Student: The target is a DUF1579 domain-containing protein from Saprospirales, possibly just one domain of it.

Target sequence: MNQFTLLLGLLIVAASGSVYGQQAPCSGPEFRQFDFWVGEWDVYHSTADTIVGYNHIKNILNGCVIEENWTGGSGFLGKSFNTYNPVDSTWNQVWVDAGGSNYHFKGGFTDGRMLLKGETISRQNGQKVLFEMSYTPDPDAHTVRQVWKASRDEGASWNTIFDGVYKKRPTVDGGR

Starting minibinder, 63 residues: MTEEEKEKIIKKLHKIAAKLYDAKNILHLKPVGNETDEVFEAIDALADSFDNTQEIIKIVEKI

Where do they meet?

Tutor: Every structure and binding outcome here is computed, not measured. The target's strands present an aromatic patch, including Trp70, Phe76, Trp95, Trp148 and Phe162, while its loops offer polar groups around Thr50, Ser74 and Arg123. The binder's first helix makes most of the contacts, helped by its second helix and the loop between them.

Student: What does K19A/Y21T/D22L/Q54V do to the binder? In the first helix, Lys19 touches target Ser74, Tyr21 lies against target His45, Val52 and Phe162, and Asp22 hydrogen-bonds to target Gly73 and Ser74. In the second, Gln54 hydrogen-bonds to target Thr50.

Tutor: It ranks far worse than the start, and no reliable pose emerges. Losing an aromatic ring and several hydrogen-bonding groups together probably removes too much.

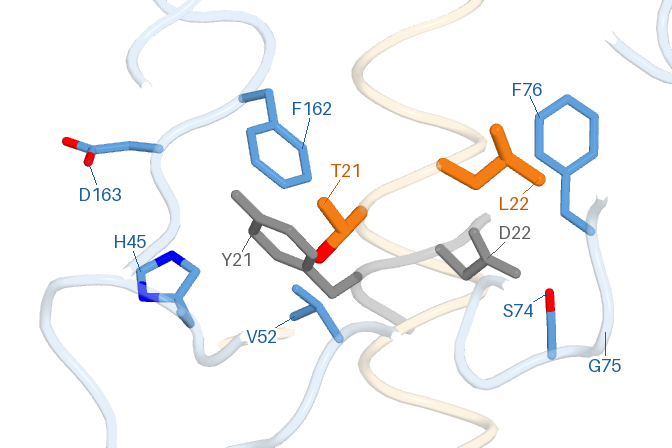
D22L/Y21T near target His45, Ser74 and Phe162, with old side chains gray, new ones orange and target residues blue. These views use one predicted model apiece and draw its polar contacts as dashes; some don't hold up in repeat predictions, and the text doesn't count them.

Student: And D22L/I26L/L29E/G33E? Besides Asp22, this replaces Ile26, on target Phe76; Leu29, on target Trp148; and the loop's Gly33, which grazes target Gln124.

Tutor: Predicted binding is greatly reduced, and the binder's placement is uncertain. A charge among aromatic rings and the loss of Asp22's hydrogen bonds are both plausible causes.

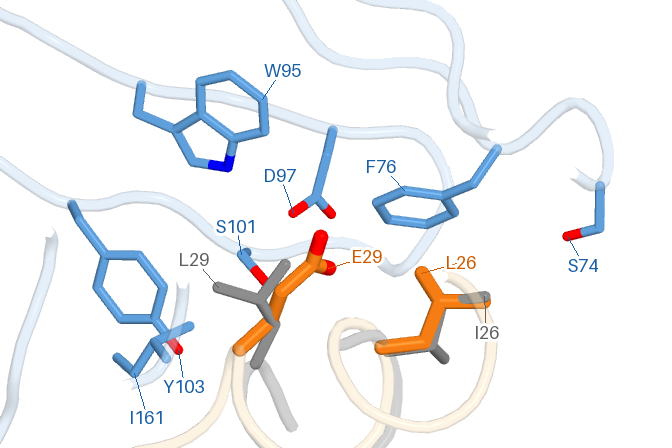
L29E/I26L laid onto the earlier design's pose, near target Phe76, Trp95 and Tyr103.

Student: What about Y21F/Q54I? Tyr21 also hydrogen-bonds to the backbone of target Asp163, and Gln54 touches target Ala48 as well as Thr50.

Tutor: This design ranks far worse. Phe21 and Ile54 keep the packing, but the bonds to target Asp163 and Thr50 disappear. That suggests at least one of those polar groups matters.

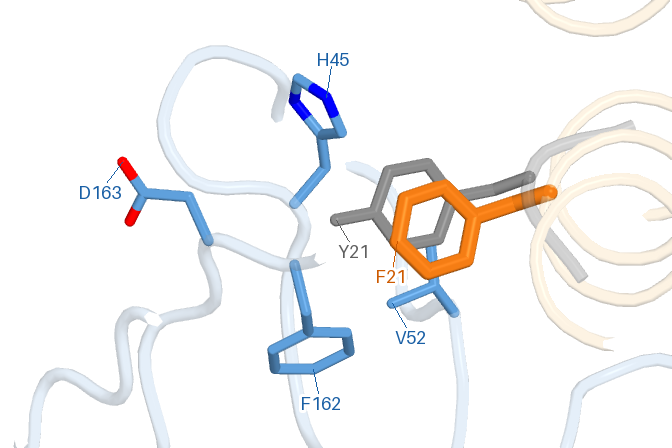
Y21F among target His45, Val52, Phe162 and Asp163.

Student: How does N25F/N34D fare? Asn25, in the first helix, only brushes target Ile161 and Phe162, and the loop's Asn34 hardly reaches target Gln124.

Tutor: It ranks better and becomes the working design. Phe25 nestles among target Trp70, Phe76, Trp95, Trp148, Ile161 and Phe162, while Asp34 rests against target Gln124. Filling that hydrophobic hollow is the likely gain, though the edits are not separated.

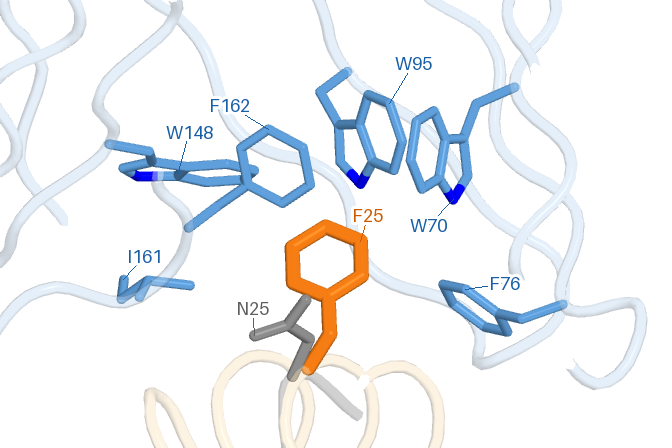
N25F among target Trp70, Phe76, Trp95, Trp148, Ile161 and Phe162.

Student: From there, what of V32L/D34Q? In the loop, Val32 now sits against target Val129 and Phe131, and Asp34 against target Gln124.

Tutor: Predicted binding is essentially unchanged, so neither edit is kept. Leu32 meets target Arg123 instead, and Gln34 only skims target Gln124. The loop seems able to settle in several ways.

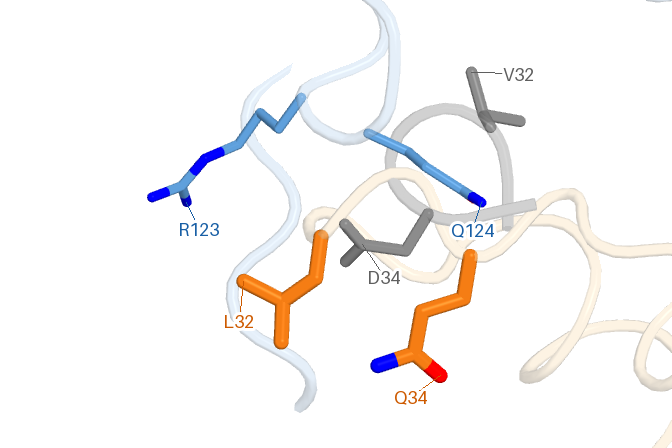
V32L/D34Q near target Arg123 and Gln124, with the old binder laid onto the new pose.

Student: And K8E/K19T? Lys8, in the first helix, has no lasting target contact, while Lys19 leans on target Ser74.

Tutor: It ranks about the same, and the working design stays. Thr19 still touches target Ser74, so lysine's length and charge seem unnecessary there. Binder Glu35 stops packing against target Arg152, without evident cost.

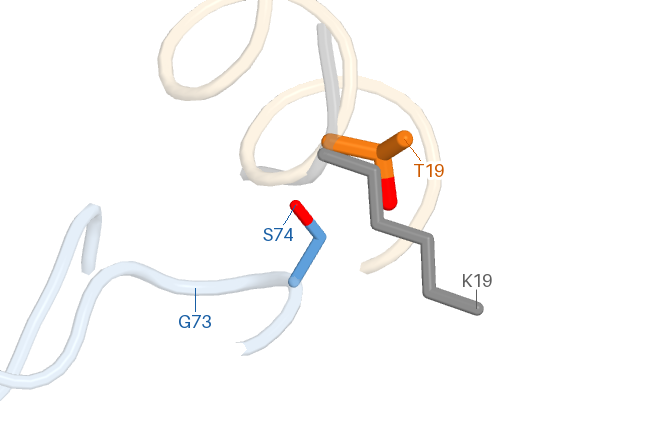
K19T beside target Gly73 and Ser74.

Student: What happens with H14Q/L29W/P31D/V32D? In the first helix, His14 hydrogen-bonds to target Asp49 and Thr50, Leu29 now contacts target Phe76, Trp95 and Trp148, and Pro31 grazes target Arg152. Val32 lies on target Val129 and Phe131.

Tutor: Predicted binding is sharply reduced. Gln14 keeps the hydrogen bonds. Trp29 loses target Phe76 but packs against target Tyr103 and bonds to Asp97, and Asp32 leaves valine's hydrophobic partners. Bulk at binder position 29 or the new charges could be responsible.

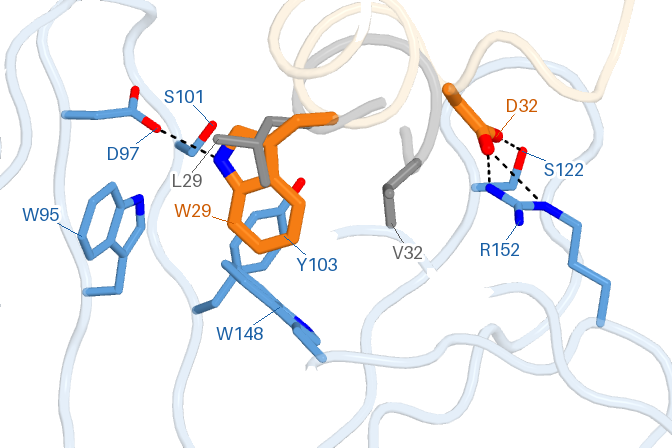
L29W/V32D near target Trp95, Asp97, Tyr103 and Ser122.

Student: How about Y21A/F50D? Tyr21 covers target His45, Val52 and Phe162, and Phe50, in the second helix, also touches that histidine.

Tutor: The design ranks far worse, with no dependable pose. The two rings probably shield this patch together, which a methyl group and a carboxylate cannot do.

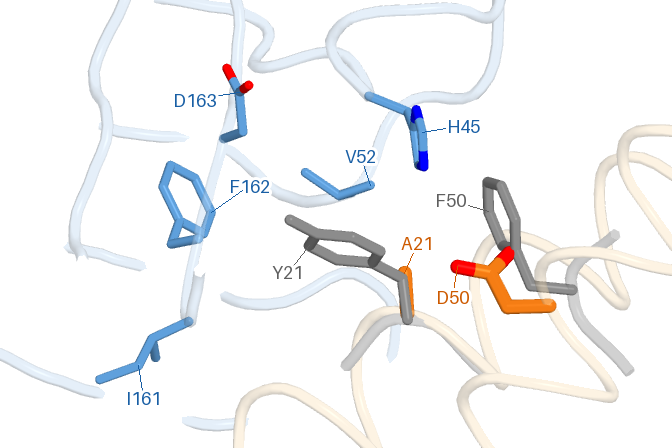
Y21A/F50D near target His45, Val52 and Phe162.

Student: And P31V/V32A? Pro31 scarcely meets target Arg152, and Val32 contacts target Val129 and Phe131.

Tutor: The ranking hardly moves, so the working design stands. Val31 makes no stable contact, Ala32 still reaches target Phe131, and binder Asp34 gains a bond to target Arg123's backbone. A smaller nonpolar residue at position 32 appears tolerable.

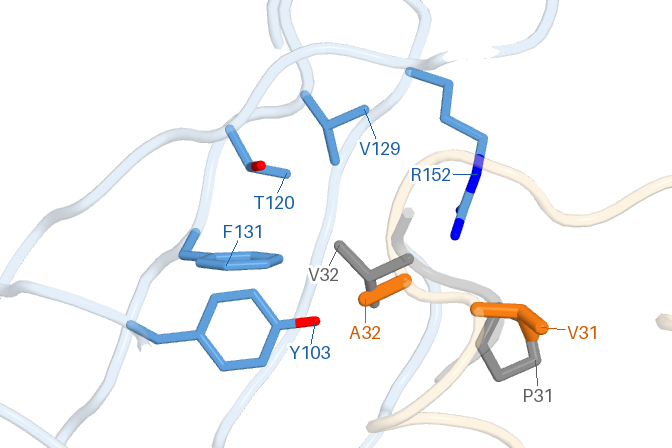
V32A/P31V near target Val129, Phe131 and Arg152.

Student: What does F25Y/I26R do? Phe25 occupies the aromatic hollow, and Ile26 touches target Phe76.

Tutor: Predicted binding is about unchanged, and the edits are dropped. Tyr25 hydrogen-bonds to target Trp70 but loses Trp95 and Trp148, while Arg26 still meets target Phe76. Binder Asp22 gives up some bonds to the target's backbone, so gains and losses may cancel.

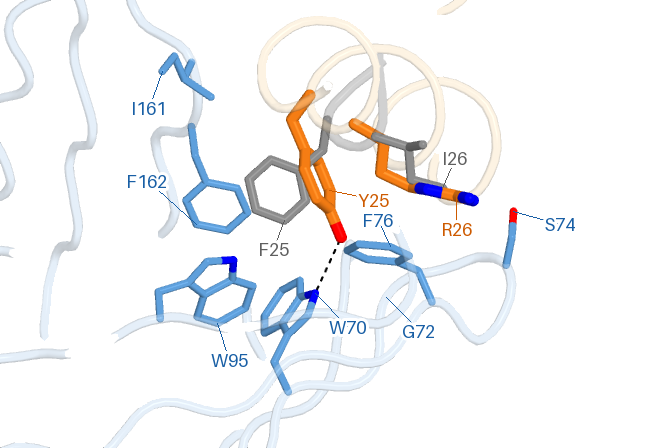
F25Y/I26R near target Trp70, Phe76 and Phe162.

Student: What about A18L/L29Y/E35I/F50L? Ala18, in the first helix, lightly touches target Thr50, Ile51, Val52 and Gly73. Leu29 sits on the aromatic patch, the loop's Glu35 forms a salt bridge with target Arg152, and Phe50 meets target His45.

Tutor: It ranks far worse, and the binder cannot be placed with confidence. Crowding at positions 18 or 29 is possible, and isoleucine cannot form the salt bridge.

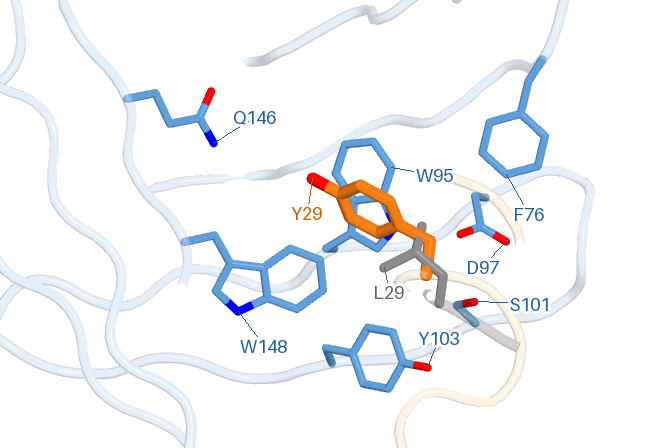
L29Y near target Phe76, Trp95, Tyr103 and Trp148.

Student: And A18Q/E35Y, replacing that same alanine near target Ile51 and the glutamate paired with target Arg152?

Tutor: Predicted binding is reduced. Gln18 bonds to target Ile51's backbone and touches Gly73, but binder His14 loses its bond to target Asp49. Tyr35 lies against target Arg152 without pairing charges. The losses apparently outweigh the new contacts.

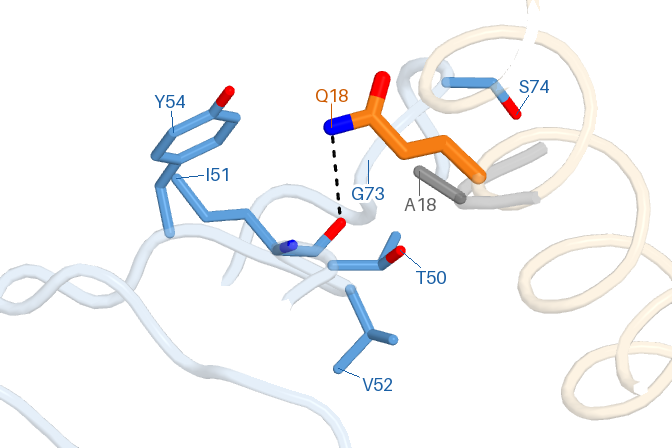
A18Q beside target Thr50, Ile51, Val52 and Gly73.

Student: How does A18S/D22L/L29Y/E35A compare? Ala18 skims target Ile51, Asp22 bonds to target Gly73, Ser74 and Phe76, Leu29 contacts the aromatic patch, and Glu35 pairs with target Arg152.

Tutor: It ranks far worse than the working design, and no trustworthy pose results. Leucine cannot accept hydrogen bonds from backbone amides as aspartate does, which may contribute, but the other edits are suspects too.

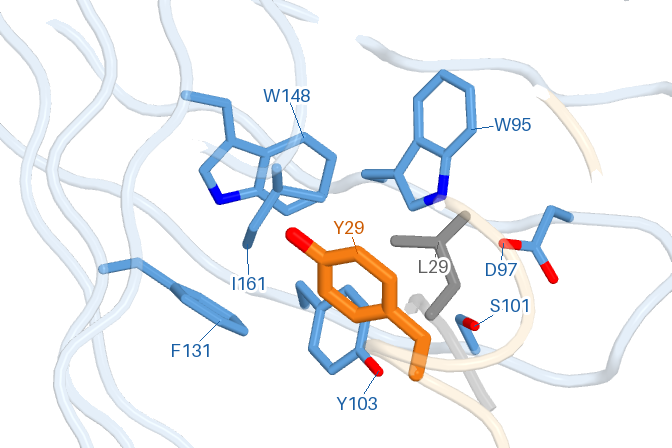
L29Y near target Trp95, Tyr103, Phe131 and Trp148.

Student: What of A17G/G33L/D34E/Q54L? Ala17, in the first helix, grazes target Thr50, and Gly33 brushes target Ser122 through Gln124. Asp34 rests on that glutamine, and Gln54 bonds to target Thr50.

Tutor: This one ranks worse. Leu54 keeps target Ala48 but loses the hydrogen bond, Leu33 and Glu34 make little contact, and binder His14 loses its bond to target Asp49. Those losses may explain it, and glycine could also loosen the helix.

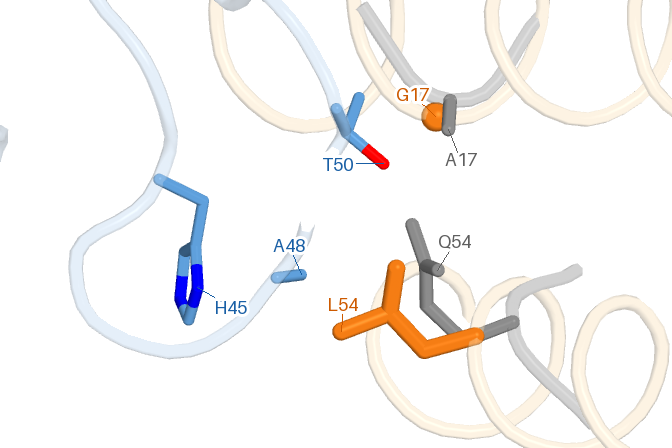
Q54L/A17G near target His45, Ala48 and Thr50.

Student: And D22I/F25D? Asp22 holds the target's Ser74 loop, and Phe25 sits in the hollow.

Tutor: Predicted binding is greatly reduced, leaving no credible pose. The chemistry is probably mismatched twice, with a hydrocarbon offered to backbone amides and a charge to hydrophobic rings.

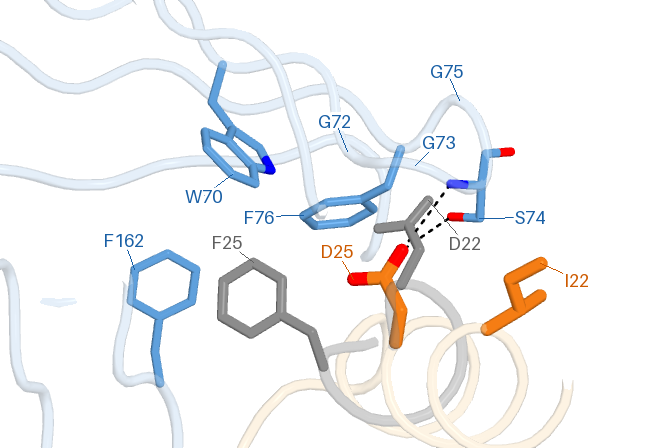
F25D/D22I near target Trp70, Ser74, Phe76 and Phe162.

Student: What happens with H28M/G33A? His28, in the first helix, lies on target Ile161, and Gly33 just reaches the target's Arg123 loop.

Tutor: It ranks about level and is not carried forward. Met28 keeps target Ile161, and Ala33 touches target Arg123. Packing at position 28 apparently does not require histidine.

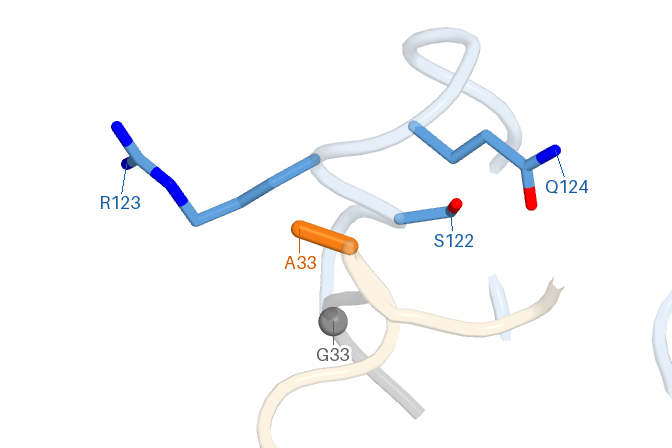
G33A beside target Ser122, Arg123 and Gln124.

Student: How about E4K/K8E/P31Y/N52D? Glu4 and Lys8 in the first helix and Asn52 in the second have no persistent target contact, and Pro31 only grazes target Arg152.

Tutor: Predicted binding is improved, and this becomes the working design. None of the new residues steadily touches the target. Binder Asp34 gains hydrogen bonds to target Ser122 and the backbones of Arg123 and Gln124. Meanwhile, Tyr21 loses its bond to target Asp163, Asp22 its bond to target Gly73, and Phe25 its contact with target Phe76. The loop may be repositioned indirectly, but the contacts do not show which edit helps.

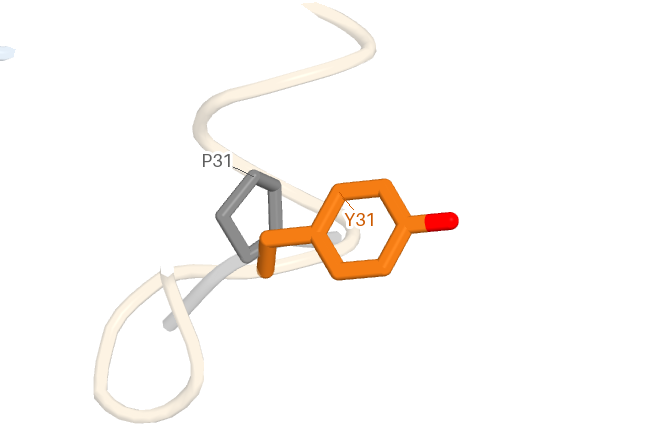
P31Y, with no target residue close enough to be drawn.

Student: And H14Q/Q54F on that design? His14 bonds to target Asp49 and Thr50, and Gln54 touches target Ala48 and bonds to Thr50.

Tutor: It ranks far worse. Phe54 lies across target Ala48, Asp49 and Thr50 without hydrogen bonding, Gln14 scarcely reaches that threonine, and Phe25 loses target Trp148 and Ile161. Gln14 keeps its bonds in the earlier H14Q design, so the bulky Phe54 may be displacing it here.

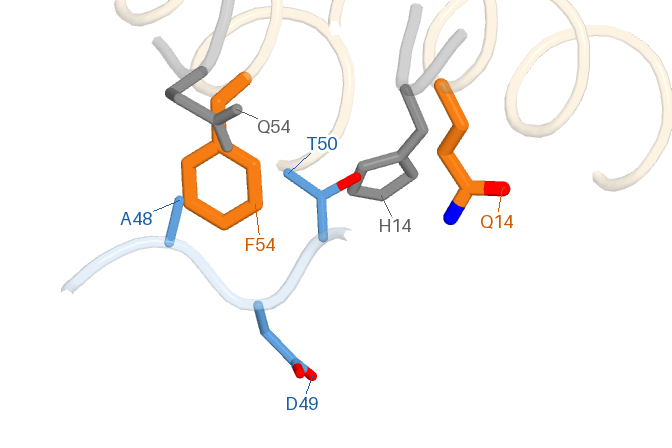
Q54F/H14Q beside target Ala48, Asp49 and Thr50.

Student: Which design is best overall?

Tutor: The one combining N25F/N34D with E4K/K8E/P31Y/N52D. It ranks far better than the start, and its interface is predicted with confidence.

Its sequence: MTEKEKEEIIKKLHKIAAKLYDAKFILHLKYVGDETDEVFEAIDALADSFDDTQEIIKIVEKI

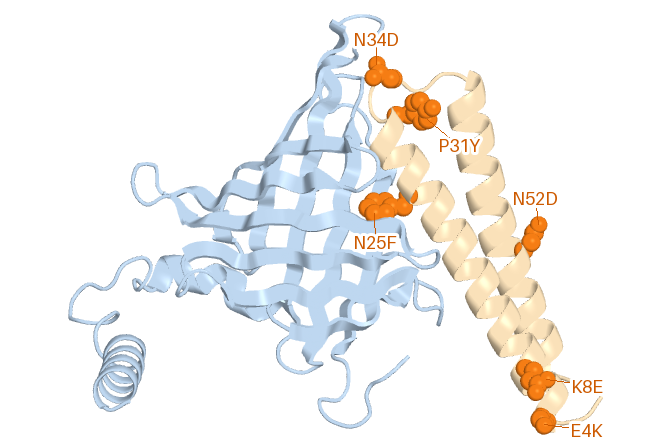
The whole final complex, with the target pale blue, the binder pale orange and side chains that differ from the start as orange spheres.

Student: So what does this target want from a binder?

Tutor: The predictions favor a hydrophobic center with polar anchors around it. The center takes an aromatic ring at binder position 25, phenylalanine or tyrosine, and leucine at 29 on the target's aromatic patch, with Tyr21 and Phe50 against target His45. Around it, Asp22 bonds to the target's Ser74 loop, His14 and Gln54 to its Thr50 loop, and Asp34 to its Ser122 through Gln124, while Glu35 pairs with target Arg152. Binder positions 19, 26, 28, 31 and 32 tolerate some variety.

The predictions disfavor hydrophobic replacements for Asp22 or Gln54, acidic residues at 25, 29, 32 or 50, large rings at 29, larger residues at 18, and replacing Tyr21 or Glu35. Each of those edits comes bundled with others, so these are inferred patterns. Together they favor filling the hydrophobic hollow while preserving the polar contacts around it.